# Fitting an antibody to a charged helix of an Spx/MgsR protein

A surface that mixes charged and nonpolar groups poses a double problem: a binder must cover the hydrocarbon without stranding a charge or approaching one of like sign. The site here, on an Spx/MgsR family RNA polymerase-binding regulatory protein from a Calditrichota bacterium, interleaves lysines and glutamates with leucines and isoleucines. Every structure and binding effect described is computed, not measured.

Target sequence: MIKVYGVPSCDQIKKTKTFFQKENIEFTFVNIRKETLDRDKLNKVIDQLGIDVVLNRRGMLYRKLGLKDKNLNNDQLADELFNEQGMIKRPLIEQGKLFHIGYNEQEILKFLKE

Starting antibody Fv: VH: EVQLQESGPSLVKPSQTLSLTCSVTGDSVTSRFWSWIRKFPGNKLEYMGYIILGGSTKYHPSLKSRISITRDTSKNQYYLQLNSVTTEDTATYYCARGNLRYWGQGTSVTVSS VL: DIVLTQSPATLSVTPGDSVSLSCRASQSIGRSLHWYQQKSHESPRLLIKYASQRLSGIPSRFSGSGSGTDFTLSINSVETEDFGMYFCQQDRTLLETFGGGTKLEIK

In silico complex, binder last:
């Protein structure tokens, strides 16, 4: 039921896996470099959380694509994010129809209460 | 539809252990957080503690030495055990799902000799 | 420990009056403040989550506001079914805590 999206080498993903294992929380890990989100799911994530929460503006991929200087609107940013999902902040955690981004143990537990 | 129902004794003697059961339907006790809350005479609420998906627990600091929350996944129930009760433990006890959207109807417990 | 202080302890009003109930936190909790109603012989009912988000099915006369340490539940034109206890609750940190409650009663 619980899915964790990210890349295996990410420190935040490693922390999330360790936390869930310690607490005996069952989850499925999804490597976004091997299985990207389809457009509908990414749109639901963005609609629920907002593009500024979902999009990693501080990473190498954002800089490499030059997005800082393009002054893109939110729809254009969502298109860029769909085309390069390595810019999705990690972890992205899914439970049912709800989504959460980021590693903080108390915030994750609050999210899982929902 | 999620439903919770408390059961257990309505009268417990001082120094004994209070044991309550929450029966859950419409959801699994292993899929969410499950809480015990009590309301004292005078209408004060206290969040006593919870059990999470994986079985770890967290308790109110004032109860930490006396409280235990456990579950039985085969019966889809979770339990409150409160040791060494005093008259100050007289309250209405509620089970609730962790987001506190769904509550049991409450069970009144009196601690009296 | 986050302490929530509700005031007043009791509000006596006539149906049709508009009222405001206060909840003050001992430290900032952002918007992680939720409001519950408990009528006699009933379990608590969640009215407002995250300071201002009214749940589906809750009448529009209920509204919430505030952030940080000061929060208000407003009831515009109190109806007879609104009398009872009102509690605020925080979940900024776990374990959650409740305020002491405000009793809304008929004058």
């Amino acid at each position: 039921m619980i899915k964790v999206y990210g890349v295996p080498s990410c420190d935040q993903i490693k922390k999330t896996k360790t936390f869930f294992q310690k607490e005996n929380i069952e989850f499925t890990f999804v490597n976004i470099r091997k299985e990207t989100l389809d457009r509908d799911k990414l749109n639901k994530v963005i609609d629920q959380l907002g593009i500024d929460v979902v999009l990693n503006r501080r990473g190498m991929l954002y800089r490499k694509l030059g997005l800082k200087d393009k002054n893109l609107n939110n729809d254009q940013l969502a298109d860029e994010l769909f085309n390069e999902q390595g810019m999705i902040k990690r972890p992205l955690i899914e439970q049912g129809k709800l989504f959460h981004i980021g590693y903080n143990e108390q915030e994750i537990l609050k999210f899982l209460k929902e | 539809e999620v439903q919770l129902q408390e059961s257990g004794p309505s009268l417990v003697k001082p120094s004994q252990t209070l044991s309550l059961t929450c029966s859950v339907t419409g959801d699994s006790v292993t899929s969410r957080f499950w809480s015990w809350i009590r309301k004292f005479p005078g209408n004060k609420l206290e969040y006593m503690g919870y059990i999470i998906l994986g079985g770890s627990t967290k308790y109110h600091p004032s109860l930490k030495s006396r409280i235990s929350i456990t579950r039985d996944t085969s019966k889809n129930q979770y339990y409150l055990q409160l040791n060494s009760v005093t008259t100050e433990d007289t309250a209405t006890y509620y089970c609730a799902r962790g987001n506190l959207r769904y509550w049991g109807q409450g069970t009144s417990v009196t601690v009296s000799s | 420990d986050i302490v929530l202080t509700q005031s007043p302890a009791t509000l006596s009003v006539t149906p049709g009056d508009s009222v405001s109930l206060s909840c003050r936190a001992s430290q900032s909790i952002g918007r992680s403040l939720h409001w519950y109603q408990q009528k006699s012989h009933e379990s608590p009912r969640l009215l407002i989550k995250y300071a201002s988000q009214r749940l589906s099915g809750i009448p529009s006369r209920f509204s919430g506001s505030g952030s940080g340490t000061d929060f208000t539940l407003s009831i515009n034109s109190v109806e007879t079914e609104d009398f009872g206890m009102y509690f605020c609750q925080q979940d900024r940190t776990l374990l959650e805590t409740f305020g002491g409650g405000t009793k809304l009663e008929i004058k």

Numbering is sequential along each chain. Antibody residues are marked heavy or light, and all others belong to the target.

The site comprises a helix bearing Q106, E107, L109, K110, L112 and K113, the terminal E114, and a neighboring patch of I2, E23, N24, I25 and Q95. Each mutant is compared with the baseline, the best design up to that point.

## 1. Light R92→E

Swap in light R92→E and the antibody is predicted to be a stronger binder. The CDR-L3 arginine only grazes Q106 and K110, whereas glutamate forms a salt bridge and a backbone hydrogen bond with K110. Light D91 loses its backbone bond to K110, and light L94 gains one to K113. Removing a positive charge beside a lysine plausibly helps. This mutant becomes the baseline.

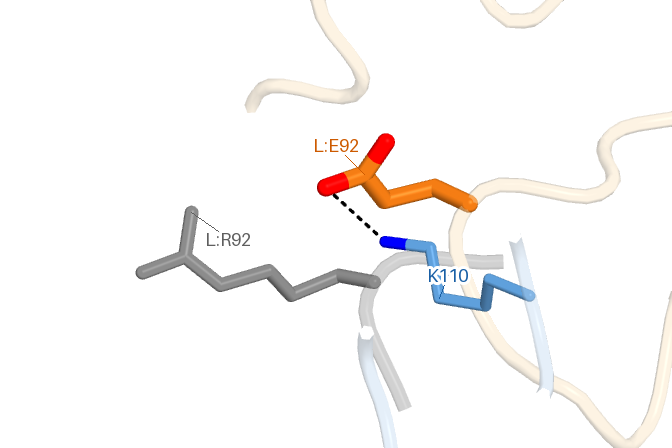
Light R92→E beside K110, with the old side chain gray, the new one orange and target residues blue. Each close-up shows one of several predicted models, with close polar atoms joined by dashes; some don't hold up in repeat predictions, and the text doesn't count them.

## 2. Light D91→T/E96→D

For the light D91→T/E96→D mutant, computed affinity rises. In CDR-L3, threonine replaces an aspartate lying close to the like-charged E114 and only brushes K110. The shorter acid at light 96 keeps the salt bridge to K113, and heavy N99 gains a backbone-to-backbone hydrogen bond with that lysine. Less repulsion or a better fit could be responsible. Both mutations are carried forward.

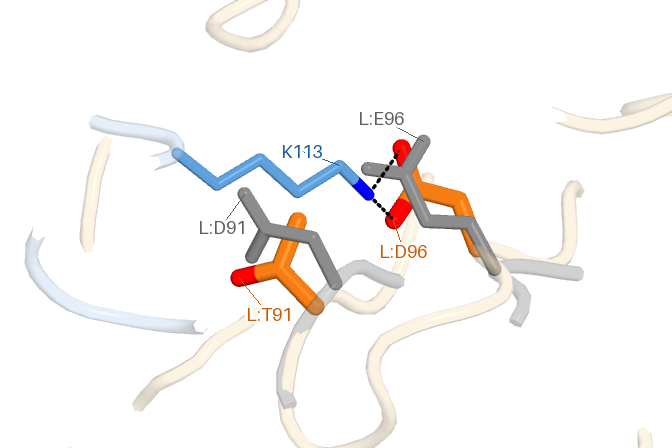
Light D91→T/E96→D, shown with K113.

## 3. Heavy F33→D/light E92→Y

Following heavy F33→D/light E92→Y, the antibody is expected to bind far more weakly, and the model cannot place it reliably. In the baseline, heavy F33 of CDR-H1 rests against L109, L112 and K113, a nonpolar task ill suited to aspartate. Tyrosine also removes the charge that pairs with K110. Either change could contribute, and neither is kept.

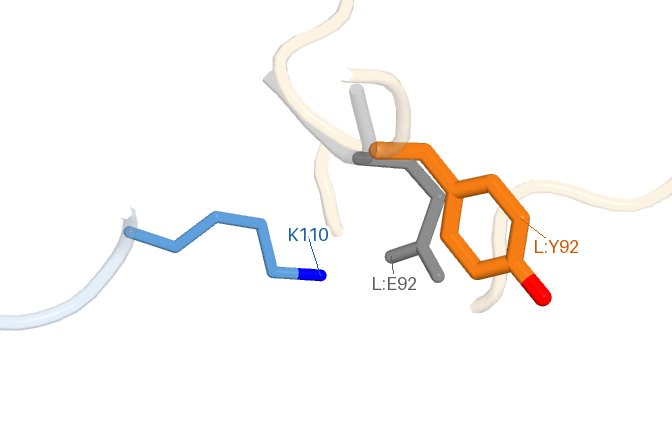
Light E92→Y near K110, with the mutant laid onto the baseline pose.

## 4. Light E92→W

Light E92→W is predicted to be roughly neutral for binding. Tryptophan gives up the salt bridge to K110 but retains the backbone hydrogen bond. The bridge therefore seems dispensable, and mutant 1 may owe more to losing arginine than to gaining an acid. Tolerance of a large ring also casts suspicion on heavy F33→D in mutant 3. The baseline keeps glutamate.

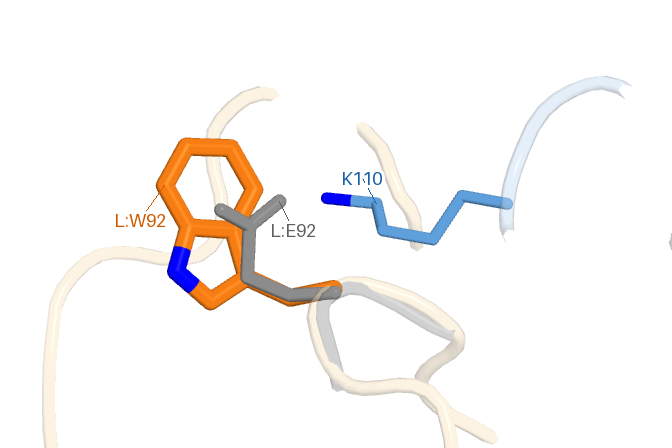
Light E92→W next to K110.

## 5. Light Y50→E/L94→D

Light Y50→E/L94→D greatly weakens predicted binding, leaving no dependable pose. The CDR-L2 tyrosine lies against E114 and hydrogen-bonds to it, so glutamate there would set acid against acid. The CDR-L3 leucine covers L109 and K110, a nonpolar contact that aspartate would struggle to replace. The pair is discarded without revealing which matters more.

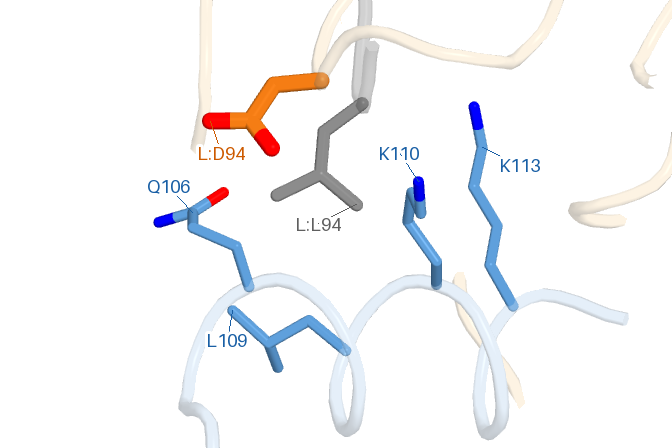
Light L94→D overlaid on the baseline pose, with Q106, L109, K110 and K113.

## 6. Heavy F33→W

Swap in heavy F33→W and the model yields a much weaker binder. Tryptophan still meets L109 and K113 but loses L112, and a hydrogen bond from heavy Y47 to K113 disappears. The larger ring probably cannot settle into the space phenylalanine fills, so phenylalanine stays.

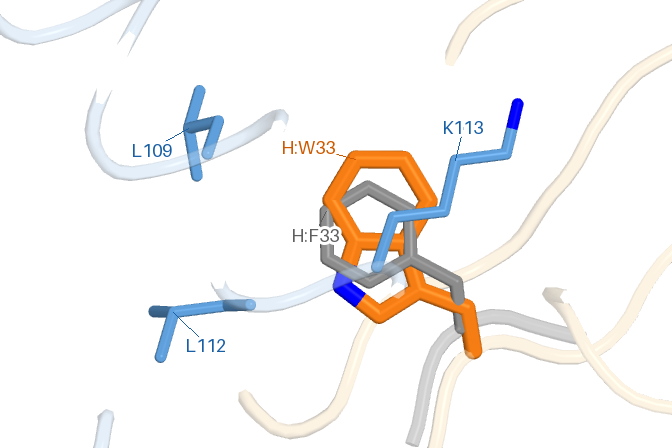
Heavy F33→W with L109, L112 and K113.

## 7. Heavy R32→H/L53→M

For the heavy R32→H/L53→M mutant, predicted affinity rises. In CDR-H1, an arginine that by now scarcely reaches E114 gives way to a histidine that packs on K113 and hydrogen-bonds to the E114 backbone. In CDR-H2, leucine only skims I2, I25, Q95 and L112, while flexible methionine nestles against I25 and L112. Heavy N99 also gains packing on K113. Both positions appear to fit more closely, and the pair enters the baseline.

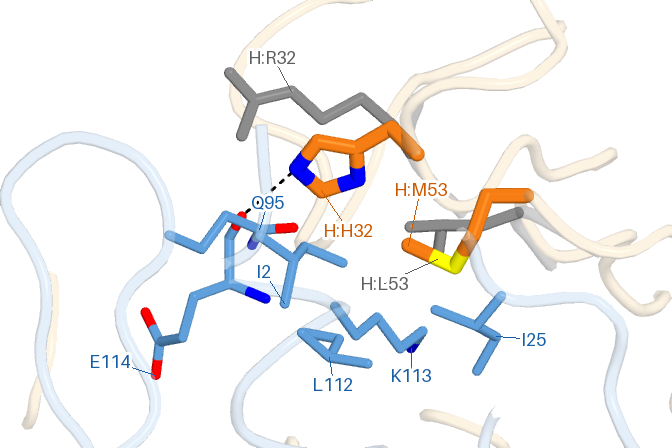
Heavy R32→H/L53→M among I2, I25, Q95, L112, K113 and E114.

## 8. Heavy Y50→K/G54→F

Following heavy Y50→K/G54→F, modelled binding is far weaker and no pose is convincing. Both positions lie in CDR-H2. Lysine replaces a ring packed on K113 with a charge likely to repel it, while phenylalanine adds bulk where glycine just touches E23 and N24. Either could disrupt the interface, and the baseline stands.

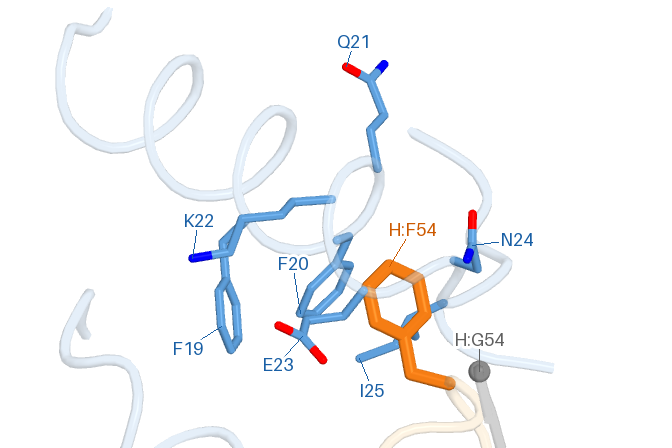
Heavy G54→F superimposed on the baseline pose, beside target residues F19 through I25.

## 9. Light L94→D

Light L94→D is computed to be highly unfavorable for binding, again without a reliable pose. Leucine packs against L109 and K110 while its backbone bonds to K113. Nearby lysines might seem to invite an acid, but this position apparently needs hydrocarbon. The mutation alone could account for mutant 5, and it is not kept.

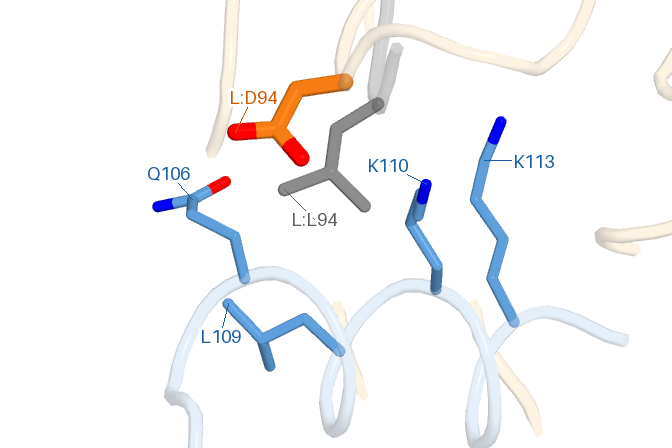
Light L94→D placed on the baseline pose, with Q106, L109, K110 and K113.

## 10. Heavy S31→A/F33→Y

Heavy S31→A/F33→Y sharply weakens predicted binding. Serine and alanine alike only graze Q95. Tyrosine retains L112 and K113 but trades packing on L109 for a hydrogen bond to its backbone, and heavy N99 loses its packing on K113. The added hydroxyl is the likelier cause, though it is not tested alone. Both mutations are dropped.

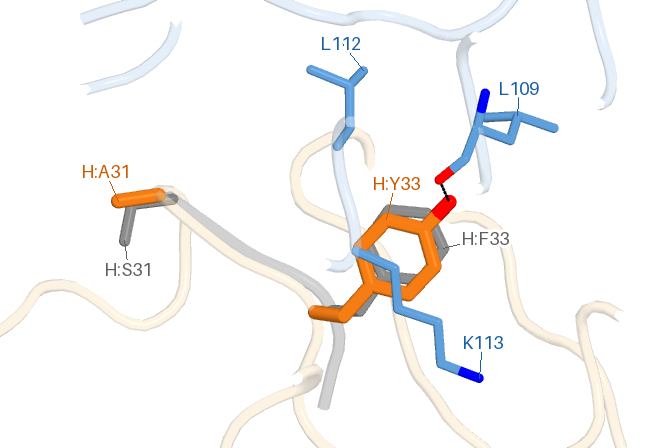
Heavy S31→A/F33→Y, shown with L109, L112 and K113.

## 11. Heavy H32→R/light D96→E

Swap in heavy H32→R/light D96→E, restoring two starting residues, and the expected result is a weaker binder. Arginine loses the histidine's contacts with K113 and E114 and merely brushes Q95, while glutamate preserves the salt bridge to K113. Heavy I52 gains I25 as heavy M53 loses L112. The contacts suggest that histidine matters, but the two effects cannot be separated. The baseline is unchanged.

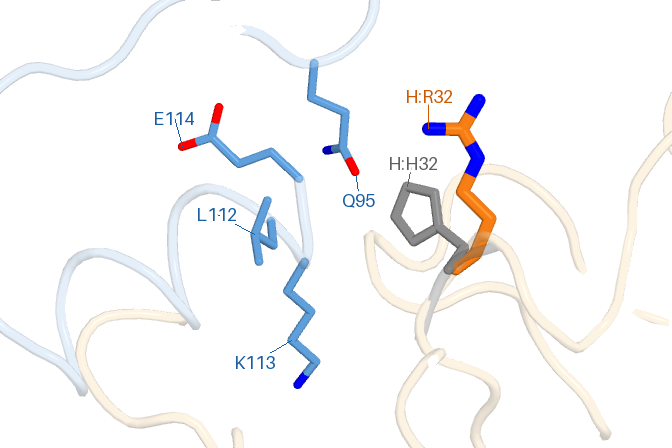
Heavy H32→R with Q95, L112, K113 and E114.

## 12. Heavy G54→V

For the heavy G54→V mutant, modelled affinity falls steeply and no settled pose emerges. Glycine makes only faint contact with E23 and N24, yet that does not mean there is room to spare. Valine may crowd the target or hinder a loop shape that glycine allows, as phenylalanine might in mutant 8. Glycine is retained.

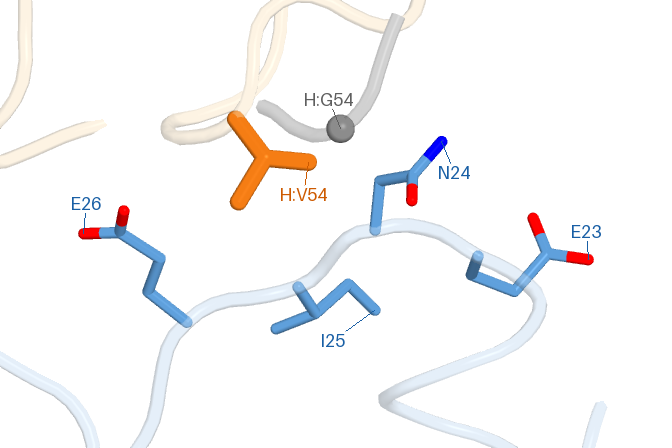
Heavy G54→V near E23, N24, I25 and E26.

## 13. Heavy M53→F

Following heavy M53→F, the antibody is predicted to bind more weakly. The ring keeps I25 and L112 and even adds I2, so the contacts do not explain the loss. Methionine may simply adapt to this patch better than a rigid ring, and it remains in the baseline.

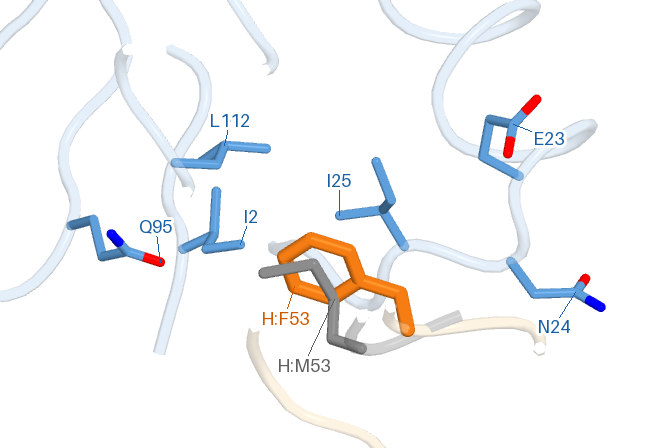
Heavy M53→F with I2, E23, N24, I25, Q95 and L112.

## 14. Heavy N99→K/light L94→V

Heavy N99→K/light L94→V is predicted to be very unfavorable for binding, and its placement is uncertain. The CDR-H3 asparagine packs on K113 and hydrogen-bonds to it, including backbone to backbone, so lysine would bring like charges together. Valine stays nonpolar but may be too short to cover L109 and K110. Neither change is isolated or kept.

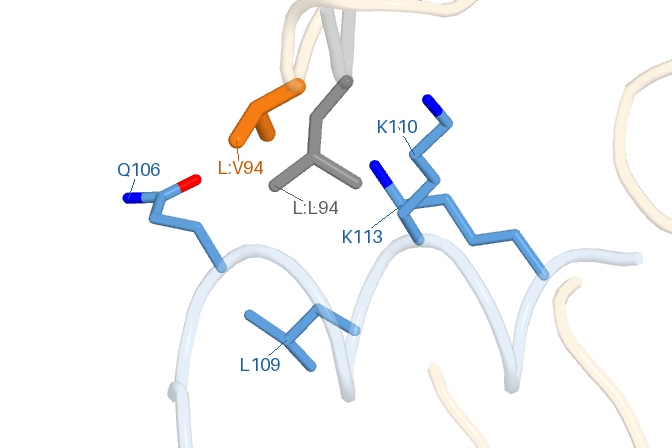
Light L94→V with Q106, L109, K110 and K113.

## 15. Light D96→G

Light D96→G weakens computed binding. The salt bridge to K113 vanishes, and glycine makes no lasting contact in its place. Heavy N99 loses packing on K113 and heavy M53 loses L112, although heavy I52 gains I25. The acid probably helps hold the lysine among its other partners, and aspartate stays.

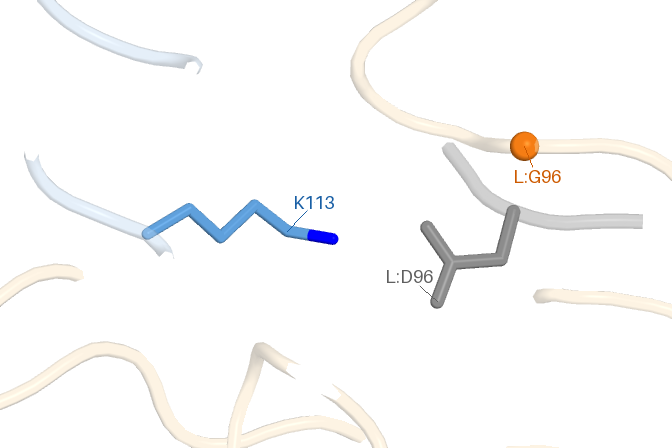
Light D96→G beside K113.

## 16. Heavy G54→N/light Y50→N

Swap in heavy G54→N/light Y50→N and the prediction is a far weaker binder with no trustworthy pose. A side chain again replaces the glycine facing E23 and N24, and the ring that packs on and hydrogen-bonds to E114 is removed. Mutant 12 makes the glycine a suspect, leaving the tyrosine's importance unresolved. The pair is discarded.

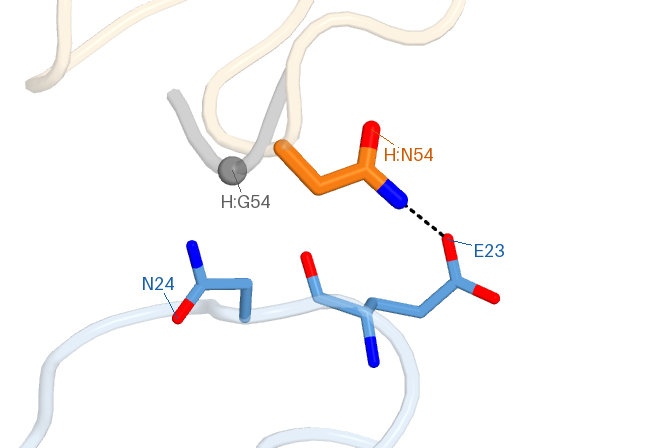
Heavy G54→N near E23 and N24.

## What the target asks of a binder

The best design is mutant 7, which carries heavy R32→H/L53→M and light D91→T/R92→E/E96→D. It is predicted to bind far better than the starting antibody, with a confidently modelled interface.

Final sequence: VH: EVQLQESGPSLVKPSQTLSLTCSVTGDSVTSHFWSWIRKFPGNKLEYMGYIIMGGSTKYHPSLKSRISITRDTSKNQYYLQLNSVTTEDTATYYCARGNLRYWGQGTSVTVSS VL: DIVLTQSPATLSVTPGDSVSLSCRASQSIGRSLHWYQQKSHESPRLLIKYASQRLSGIPSRFSGSGSGTDFTLSINSVETEDFGMYFCQQTETLLDTFGGGTKLEIK

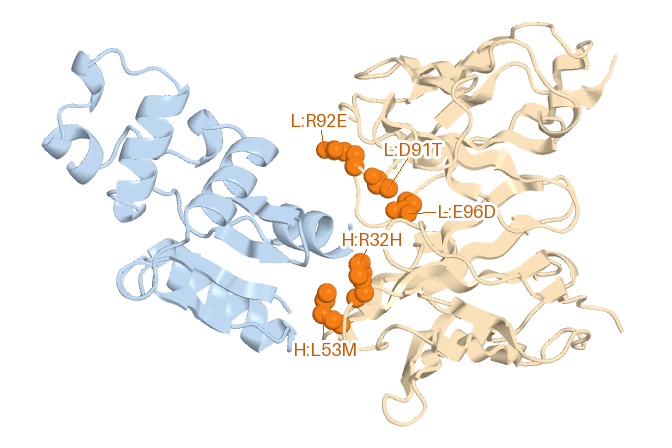
The final complex, with the target pale blue, the antibody pale orange and the side chains that differ from the start as orange spheres.

The predictions favor surrounding K113, with an acid at light 96 and packing from heavy H32, F33, Y50 and N99. They also favor closely fitted nonpolar side chains: phenylalanine at heavy 33 against L109 and L112, leucine at light 94 against L109 and K110, and methionine at heavy 53 against I25 and L112. At the edges, heavy H32 and light Y50 hydrogen-bond to E114, and heavy S56 to E23. Light 92, beside K110, accepts glutamate or tryptophan, both preferred to arginine.

The predictions argue against replacing heavy G54, enlarging the ring at heavy 33, putting phenylalanine at heavy 53 or placing an acid at light 94. Less directly, they discourage positive charges near K110 and K113 and negative ones near E114. On this site, an added contact does not by itself mean a better predicted fit.